# Shaping a helical minibinder against a plant RNA ligase family protein

A phenylalanine on a loop of the target lay against side chains from two different helices of the starting binder. The target was an RNA ligase/cyclic nucleotide phosphodiesterase family protein from rosids, and the binder was a three-helix protein of 66 residues. All structures and outcomes described here were computed, and no affinity was measured.

Target sequence: MEIPQGTSTPADKKHVYSVWAIPPEDVGGRLKRLMAGLASEFGGPQFEPHITVVGAIGLTEQDALEKFHSACDGLQAYTATVDRVATGTFFYQCVYLLLHPLPEVVEASAHCSGHFGYKSSTRKFNAIFHSSFSFMNSKRWVFLLLFYGFDFVDFGAYMSWIWEGVASKLIGRLLFGGKKCEVMRFVAFWECSGGTSLPVEPPFTYMPHLSLLYGDLTDDEKKEAQEKANILDESISGLSFPITRLALWKTDTEDLTLKSWKKIAECSLSPK

Starting binder sequence: SFSEEIIDLLEKRIRALLEAKDRGDENLIEEIEQYYNPRLDKLFEKEGFSDKESKAVYFFVELLVF

Predicted starting complex, target first:
Amino acid sequence: MEIPQGTSTPADKKHVYSVWAIPPEDVGGRLKRLMAGLASEFGGPQFEPHITVVGAIGLTEQDALEKFHSACDGLQAYTATVDRVATGTFFYQCVYLLLHPLPEVVEASAHCSGHFGYKSSTRKFNAIFHSSFSFMNSKRWVFLLLFYGFDFVDFGAYMSWIWEGVASKLIGRLLFGGKKCEVMRFVAFWECSGGTSLPVEPPFTYMPHLSLLYGDLTDDEKKEAQEKANILDESISGLSFPITRLALWKTDTEDLTLKSWKKIAECSLSPK
Amino acid sequence: SFSEEIIDLLEKRIRALLEAKDRGDENLIEEIEQYYNPRLDKLFEKEGFSDKESKAVYFFVELLVF
């Protein structure tokens, strides 16, 4: 009996993948002890110490493997250096080591990200989108409306609904939480949508990281965890180590236990 | 109107995106979306949002952040 083969195979499905730089075994062991100390006090799942080189991206496994191997070719080993323990607002960057953005580190991330084809143009386009509202001839303005599935009539009605339903609460929370400049820029944009231009977006600075603790801690808990990390490893600032290996990981962001997280491939970087 | 659960999750997403934008970290932006969007989509469905209502919320956040 013939069974249909190659119908919807796992290779056709998209999953979430990440590219990680792997510390040497001695540094990895040191970092695992620090991470375990934080998790025992603050909670959180266990995970392998790593520097994120390409963050979570949806690809087929075949595409992820091809891009990973292509990125590994032509990349040489480099050195990572710890600046300090820092805290963030994202679950995967709750407490982390901020790394110095040395040219080799920045170039390695840019090299790998280029092979994975990250695109940010839609967001930059969206940032100037509303300022062009009064110039209805703009193809980019119409494209953005169509991209989100709105015409002009729909746009006004849904934005009024958003403003009345959620925007005042969010704006209030963001102002209270120290995002005053960002909120004021948005409010000025919203109130001036009839004619004034938005400010030009400032340039960014890329800052690489190595997460120590995942979670949704309060600001006070993050300060405590940051202090604890410096007590648990007093010499962590300035630690320098070689990066000689990258790994491709399957990293399902819906799995907070991380039990499904799995290394798919590894490569060694050329020496020098 | 919007439940507190949706508002709480939107706030967390907005804060993370603002920090990632401030750093110029495009990989982090994608990771934040992979983490939050499925969670928000489930809440939108649970609370009976239409497809256009859900898209309007995402569009609003895009305008606020970027």
């Amino acid at each position: 009996m013939e069974i249909p083969q190659g119908t919807s195979t796992p290779a056709d499905k998209k999953h979430v993948y990440s590219v990680w730089a792997i510390p040497p075994e001695d540094v990895g062991g040191r970092l695992k002890r620090l991470m375990a100390g934080l998790a025992s006090e603050f909670g959180g799942p266990q995970f392998e110490p790593h520097i994120t080189v390409v963050g979570a991206i949806g690809l087929t496994e075949q595409d992820a493997l091809e891009k990973f191997h292509s990125a590994c070719d032509g990349l040489q080993a480099y050195t990572a250096t710890v600046d300090r323990v820092a805290t963030g607002t994202f679950f995967y960057q709750c407490v982390y080591l901020l790394l110095h953005p040395l040219p080799e580190v920045v170039e390695a991330s840019a090299h790998c990200s280029g092979h994975f084809g990250y695109k940010s143009s839609t967001r930059k386009f969206n940032a100037i989108f509303h300022s062009s509202f009064s110039f209805m001839n703009s193809k980019r303005w119409v494209f953005l409306l169509l991209f989100y599935g709105f015409d002009f009539v729909d746009f006004g009605a849904y934005m009024s609904w958003i403003w009345e339903g959620v925007a005042s609460k969010l704006i209030g929370r963001l102002l209270f939480g120290g995002k005053k400049c960002e909120v004021m820029r948005f409010v000025a944009f919203w109130e001036c949508s009839g004619g004034t231009s938005l400010p030009v977006e400032p340039p960014f600075t890329y800052m690489p990281h190595l997460s120590l603790l995942y979670g949704d801690l309060t600001d006070d808990e993050k300060k405590e965890a940051q202090e604890k990390a410096n007590i648990l490893d007093e010499s962590i600032s300035g630690l320098s180590f070689p990066i000689t290996r990258l790994a491709l990981w399957k990293t399902d962001t819906e799995d907070l236990t991380l039990k499904s997280w799995k290394k798919i491939a590894e490569c060694s970087l050329s020496p020098k | 109107s919007f439940s507190e659960e949706i508002i709480d999750l939107l706030e967390k997403r907005i804060r993370a995106l603002l920090e990632a934008k401030d750093r110029g970290d495009e990989n982090l932006i994608e990771e934040i979306e992979q983490y939050y969007n499925p969670r928000l989509d489930k809440l939108f469905e649970k609370e009976g949002f239409s497809d256009k209502e859900s898209k309007a919320v995402y569009f609003f956040v895009e305008l606020l952040v970027f």

That phenylalanine, target F90, met binder helices 1 and 2, while helix 3 covered a hydrophobic surface around target I162. Each design was built from and compared with the baseline, the best binder up to that point. Substituted positions always belong to the binder, and their contact partners to the target.

## Design 1: F2->I + D8->Y

Binder F2 rested against target W161, G165 and V166, and D8 in helix 1 formed a salt bridge with R173. Predicted affinity hardly moved, so the baseline stood. I2 kept V166 and made a backbone hydrogen bond to K169, while Y8 only grazed R173. The lost bridge may have been dispensable because binder E4 and E11 also paired with that arginine.

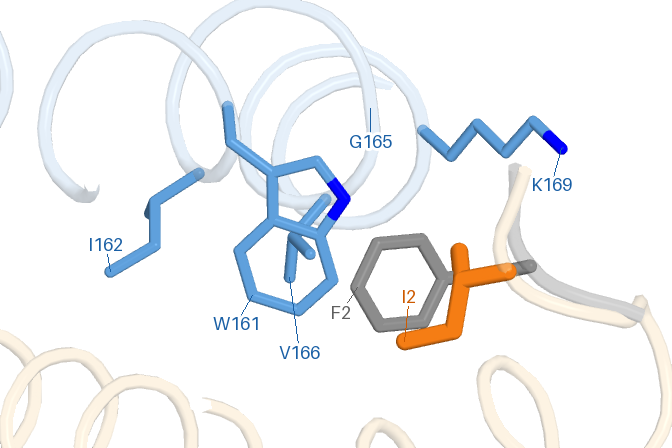
F2->I beside target W161, V166 and K169, with the old side chain gray, the new one orange and target residues blue. Here and below, any dashes link polar atoms that lie close in one sampled model; a bond that most other predictions lack is treated as absent in the text.

## Design 2: I7->V

In helix 1, I7 lay against target V166, K169 and R173. The modelled interaction was about as strong with valine, which was not kept. V7 traded V166 for L170, suggesting that this surface accepted either branched side chain.

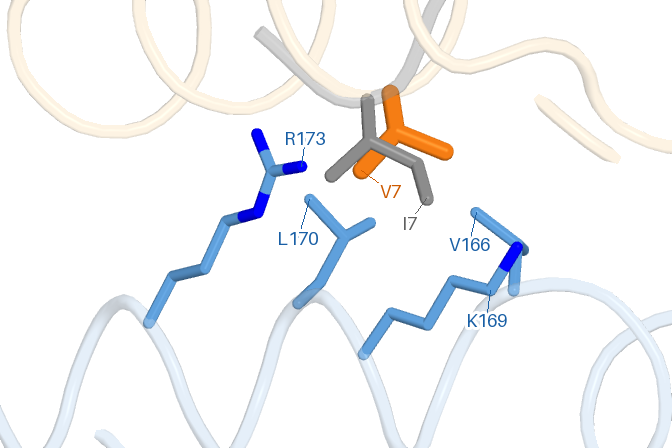
I7->V among target V166, K169, L170 and R173.

## Design 3: R23->Q

At the end of helix 1, R23 hydrogen-bonded to target Q93 and Y96, and its backbone paired with T205 and Y206. Predicted affinity was higher with glutamine, and this design became the baseline. Q23 kept a backbone bond to T205 and leaned on M207. Hydrogen bonds had been lost, but a shorter, neutral side chain may have cost less to remove from water.

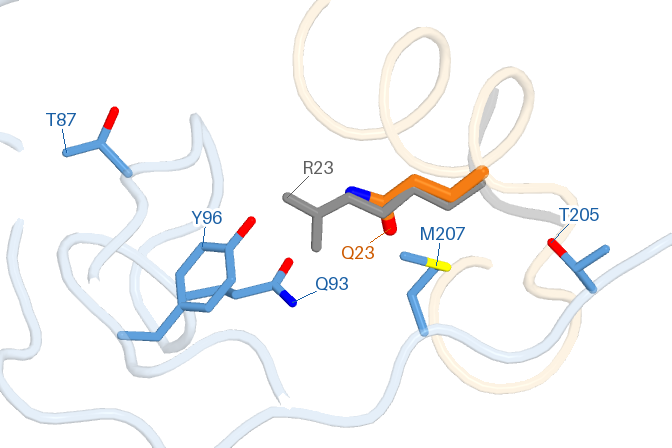
R23->Q near target Q93, Y96, T205 and M207.

## Design 4: Y35->F

Y35 in helix 2 sat among target F90, F91, Y92, T253 and L256. Removing its hydroxyl made the modelled interaction stronger, and the substitution was carried forward. F35 touched the same residues, so the contacts alone did not explain the gain. This largely nonpolar patch plausibly preferred a plain ring.

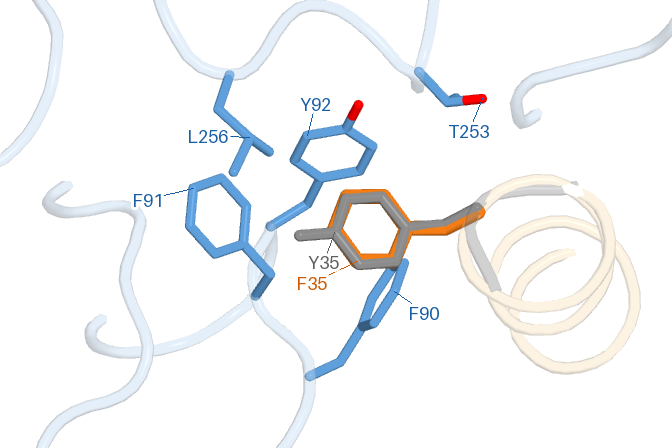
Y35->F with target F90, F91, Y92, T253 and L256.

## Design 5: I14->A + L18->A

Along helix 1, I14 touched target L170 and L174, and L18 touched K179 and E182. Trimming both left predicted affinity essentially unchanged, and the baseline was retained. A14 still reached L174, but A18 had no lasting partner. The original side chains apparently contributed little as a pair.

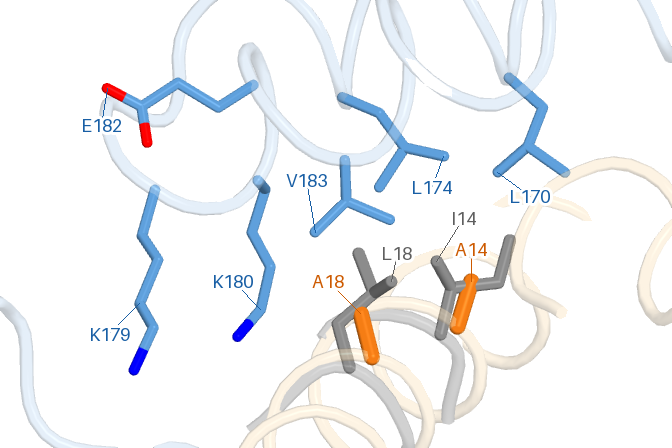
I14->A + L18->A opposite target L170, L174, K179 and E182.

## Design 6: N27->M + E30->D

Early in helix 2, N27 hydrogen-bonded to target S113, while E30 lay against K119 and S120 and bonded to the K119 backbone. The modelled interaction grew stronger, and both substitutions entered the baseline. M27 settled against V53, V54, G55 and Y206, and D30 met Y118. Flexible, nonpolar methionine probably suited those valines and the tyrosine ring, although its effect could not be separated from that of D30.

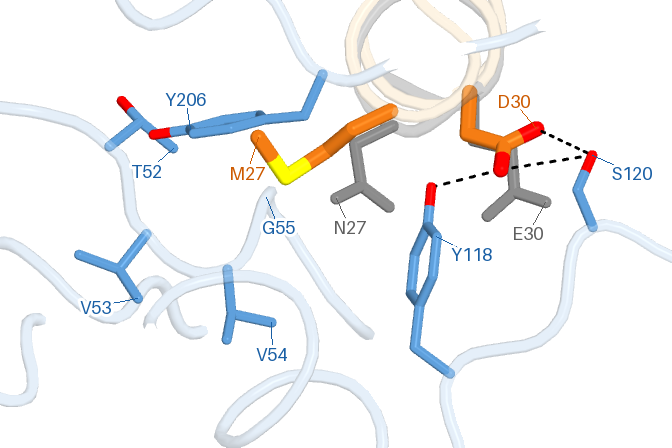
N27->M + E30->D near target V53, V54, Y118 and Y206.

## Design 7: E19->D + Q34->F

E19 in helix 1 touched target G88 and hydrogen-bonded to the side chain and backbone of T89. Q34 in helix 2 only brushed V16, A56 and T253. Predicted affinity was far lower, and the pair was set aside. The binder could not be placed on the target with confidence, leaving no contacts from which to infer a cause.

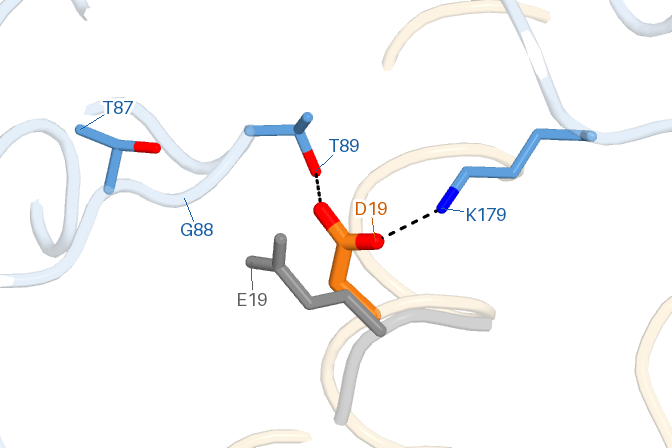
E19->D beside target G88, T89 and K179.

## Design 8: M27->K + E53->M

M27 occupied the patch formed by target V53, V54, G55 and Y206, and binder E53 in helix 3 lay along Y158 and W161. The modelled interaction became much weaker, so the baseline stayed. No reliable arrangement of the complex emerged. A lysine charge in a nonpolar patch was a plausible cause, but the helix 3 substitution could also have contributed.

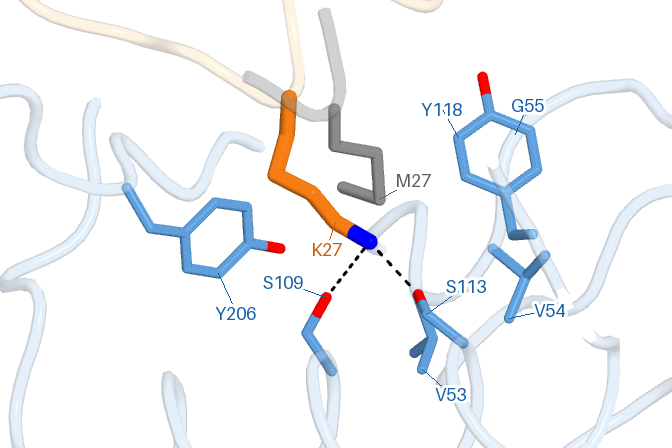
M27->K near target V53, V54, G55 and Y206.

## Design 9: L10->P + E26->K

L10 in helix 1 contacted target L170, and E26 at the start of helix 2 contacted R123 and F204. This design had lower predicted affinity and was dropped. P10 still touched L170, and K26 turned to S120 and formed a salt bridge with E201. However, binder R15 lost its hold on target R173 and L174. Proline lacks a backbone NH and may have disturbed helix 1, though it was not tested alone.

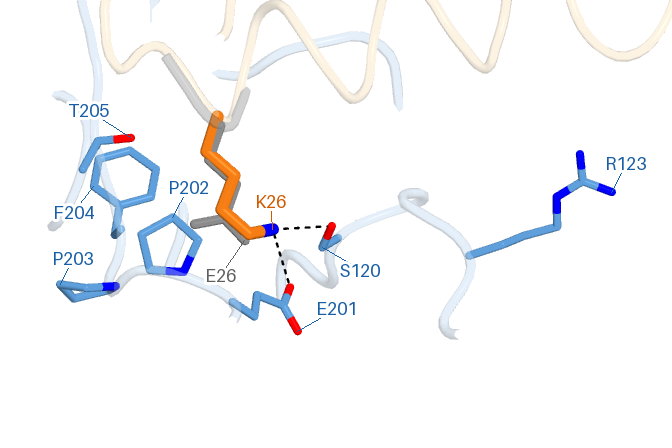
E26->K with target S120, R123, E201 and F204.

## Design 10: L18->F + E26->Q

L18 lay against target K179 and E182, and E26 against R123 and F204. Predicted affinity rose, making this the new baseline. F18 kept the same partners. Q26 kept its own and added a hydrogen bond to S120 and a backbone pairing with T205, while binder D22 bridged to target K179. The broader ring, the added polar contacts or both may have helped.

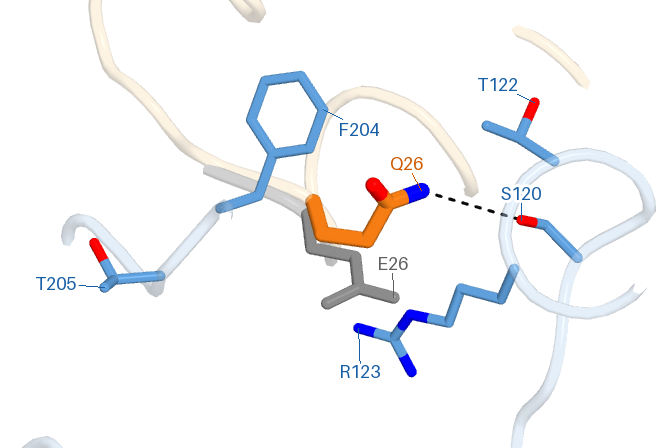
E26->Q near target S120, R123, F204 and T205.

## Design 11: E31->L

E31 in helix 2 rested on target G55 and F90. Leucine weakened the modelled interaction and was not adopted. L31 touched F90 and Y92 but no longer G55. Despite its aromatic neighbours, the position seemed to prefer a polar group, perhaps because of the target backbone around G55.

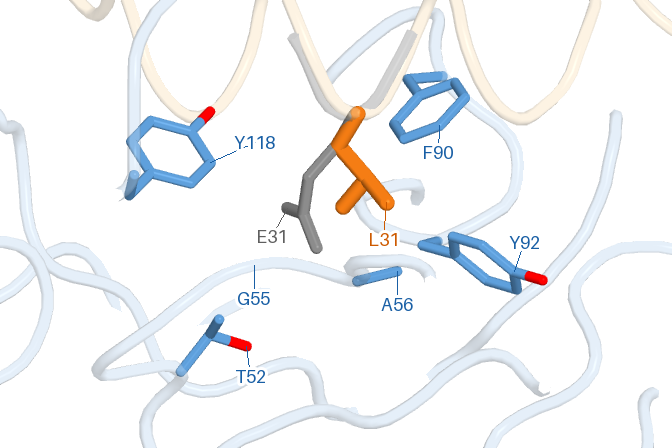
E31->L beside target G55, A56, F90 and Y92.

## Design 12: F18->W + F60->Y

F18 touched target K179 and E182, while F60 in helix 3 nestled among I162, A167, F186 and W190. Predicted affinity fell, and both phenylalanines stayed. W18 additionally reached L174 and V183, and Y60 gained V166 but lost W190. Nearby, binder E62 and L63 lost target L144 and W141, respectively. The hydroxyl may have fitted the nonpolar pocket poorly, although the bulk of tryptophan could also have been responsible.

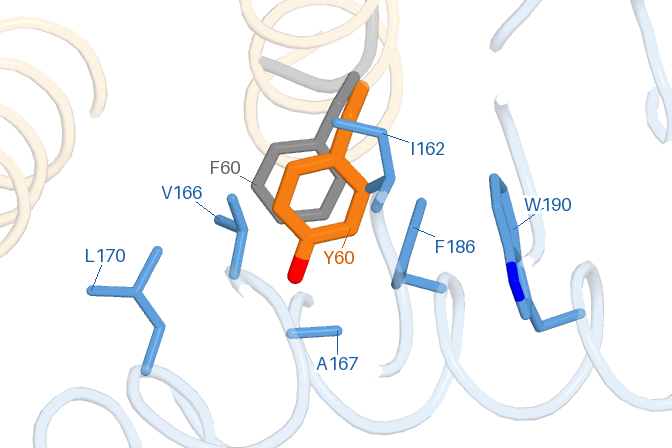
F60->Y among target I162, V166, F186 and W190.

## Design 13: I7->L + Q26->E

I7 contacted target V166, K169, L170 and R173. Q26 lay against R123 and F204 and bonded to S120 and the T205 backbone. The modelled interaction was weaker, leaving the baseline in place. L7 lost L170, and E26 lost S120 and R123. This was consistent with a preference for a neutral amide at position 26, without isolating it.

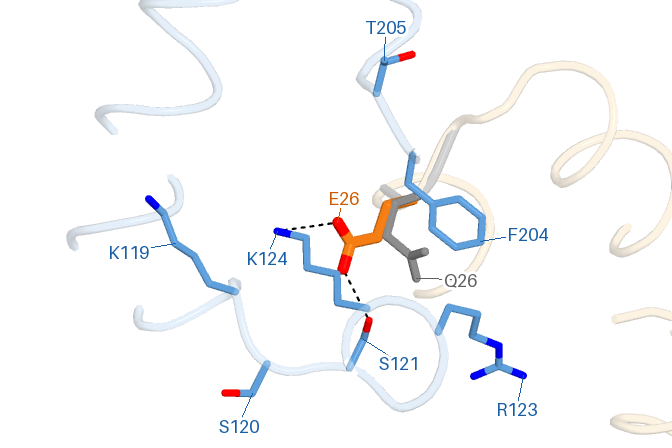
Q26->E with target S120, R123, F204 and T205.

## Design 14: E19->D + Q34->F + Y58->F

E19 touched target G88 and hydrogen-bonded to T89, Q34 skimmed target V16, A56 and T253, and Y58 in helix 3 leaned on Y148. Predicted affinity was higher, and all three substitutions were carried forward. D19 kept a bond to T89 and formed a salt bridge with K179. F34 fitted against target V16, A56, I57 and T253, probably covering nonpolar surface that glutamine had left open, while F58 scarcely reached Y148.

Two of these substitutions had fared very poorly in design 7. Here they were accompanied by binder F18, Q26 and F58, so their effect evidently depended on the surrounding sequence.

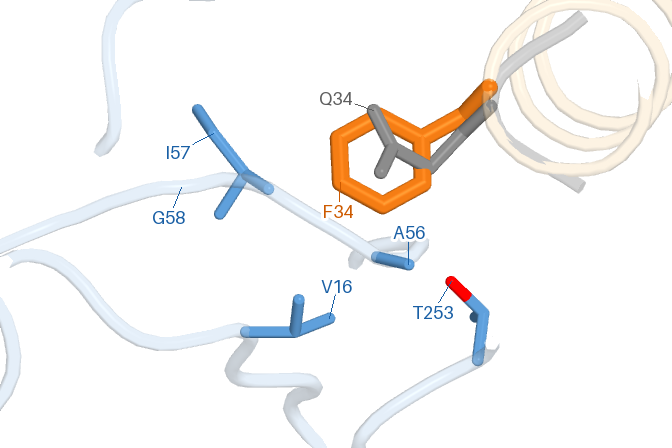
Q34->F beside target V16, A56, I57 and T253.

## Design 15: S1->G + E47->D

Neither S1 at the amino terminus nor E47 in helix 2 had a persistent target contact. The modelled interaction stayed about the same, as might be expected away from the interface, and neither substitution was kept. G1 and D47 likewise found no partner.

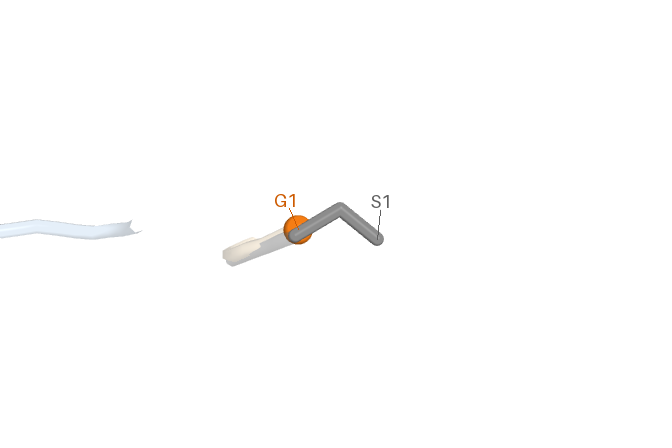
S1->G, with no target residue near enough to be drawn.

## Design 16: R39->L

R39 in helix 2 donated a hydrogen bond to the backbone of target T253. With leucine, predicted affinity dropped sharply, so arginine remained. L39 had no stable contact with the target. Because this substitution was made alone, the loss could be traced to position 39, where the long arginine probably anchored the binder to the T253 loop.

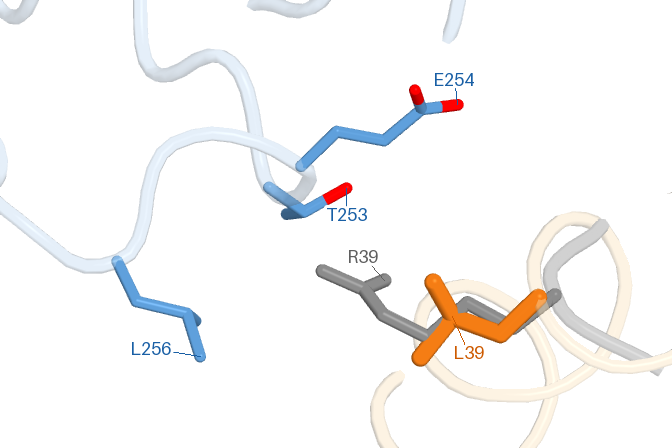
R39->L near target T253, E254 and L256.

## Design 17: I7->V + N37->E + F59->M

I7 touched target V166, K169 and R173, and N37 in helix 2 had no regular partner. F59 in helix 3 lay among L144, L145, Y148, F155 and M159. Predicted affinity was little changed, and the baseline held. V7 exchanged R173 for L170, E37 formed a salt bridge with K124, and M59 exchanged M159 for F150. Methionine seemed an adequate nonpolar replacement, though opposing effects may have cancelled.

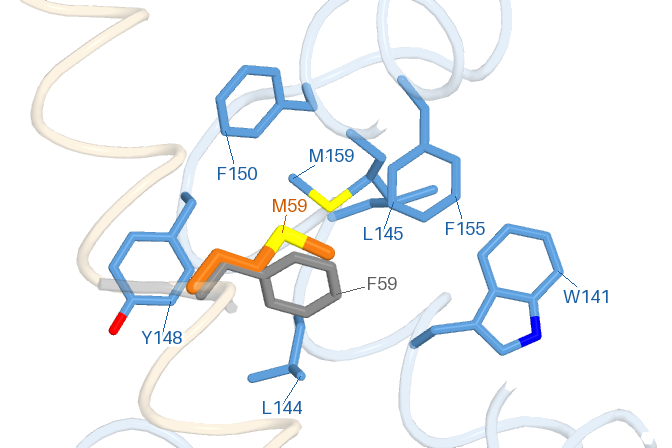
F59->M among target L144, L145, Y148, F150 and F155.

## Design 18: Q26->E + F34->L

Q26 rested on target F204 and paired with the T205 backbone, while F34 covered target V16, A56, I57 and T253. The modelled interaction was far weaker, and both substitutions were discarded. E26 touched only R123, L34 lost T253, and binder M27 slipped off target V53. Helix 2 may have loosened at both positions, with neither shown to be the sole cause.

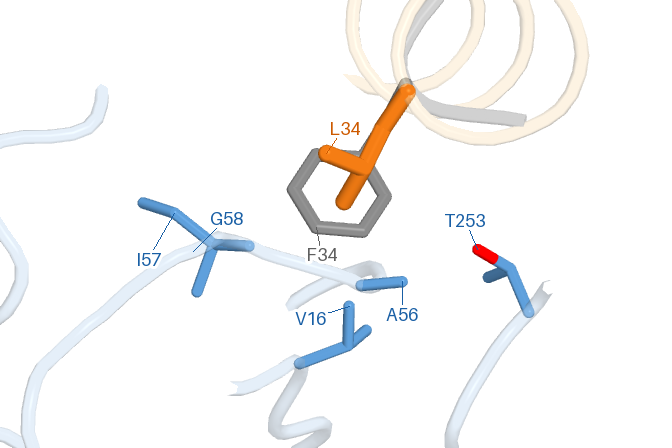
F34->L beside target V16, A56, I57 and T253.

## The resulting binder

Design 14 was the best overall, with a confidently modelled interface and far higher predicted affinity than the starting binder. It carried L18->F + E19->D + R23->Q + E26->Q + N27->M + E30->D + Q34->F + Y35->F + Y58->F.

Final binder sequence: SFSEEIIDLLEKRIRALFDAKDQGDQMLIDEIEFFYNPRLDKLFEKEGFSDKESKAVFFFVELLVF

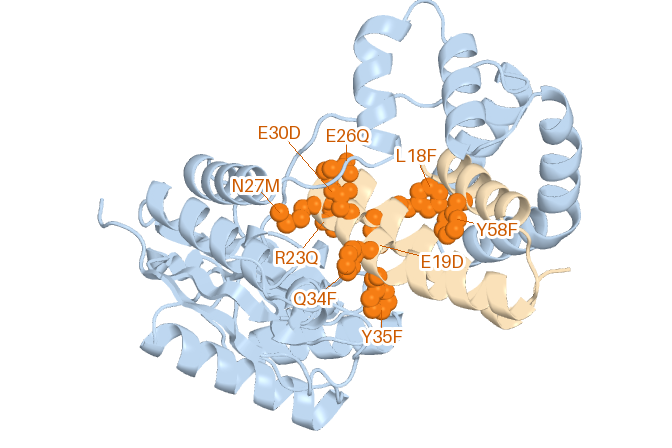
The whole final complex, with the target pale blue, the binder pale orange and side chains that differ from the start as orange spheres.

## What the predictions favored

The clearest preferences lay in and just before binder helix 2. Single substitutions favored arginine at position 39 to reach the backbone of target T253, phenylalanine at 35 against target F90 and Y92, glutamate over leucine at 31, and glutamine over arginine at 23. Combined substitutions pointed less directly to methionine at 27 against target V53 and Y206, a neutral amide at 26, and phenylalanine at 34 against target V16 and I57. Binder F34 and D19 were favored only in the design that also held F18, Q26 and F58.

Helix 3 supplied nonpolar packing through binder F59 and F60, and helix 1 presented acidic side chains to target R173. Binder positions 1, 2, 8, 14, 37, 47 and 59 tolerated the changes tried, as did position 7 with valine.

The predictions argued against leucine at binder position 39 or 31. With less certainty, because these came in pairs, they also disfavored a charge at 26, lysine at 27, leucine at 34, proline within helix 1, and tryptophan at 18 together with tyrosine at 60.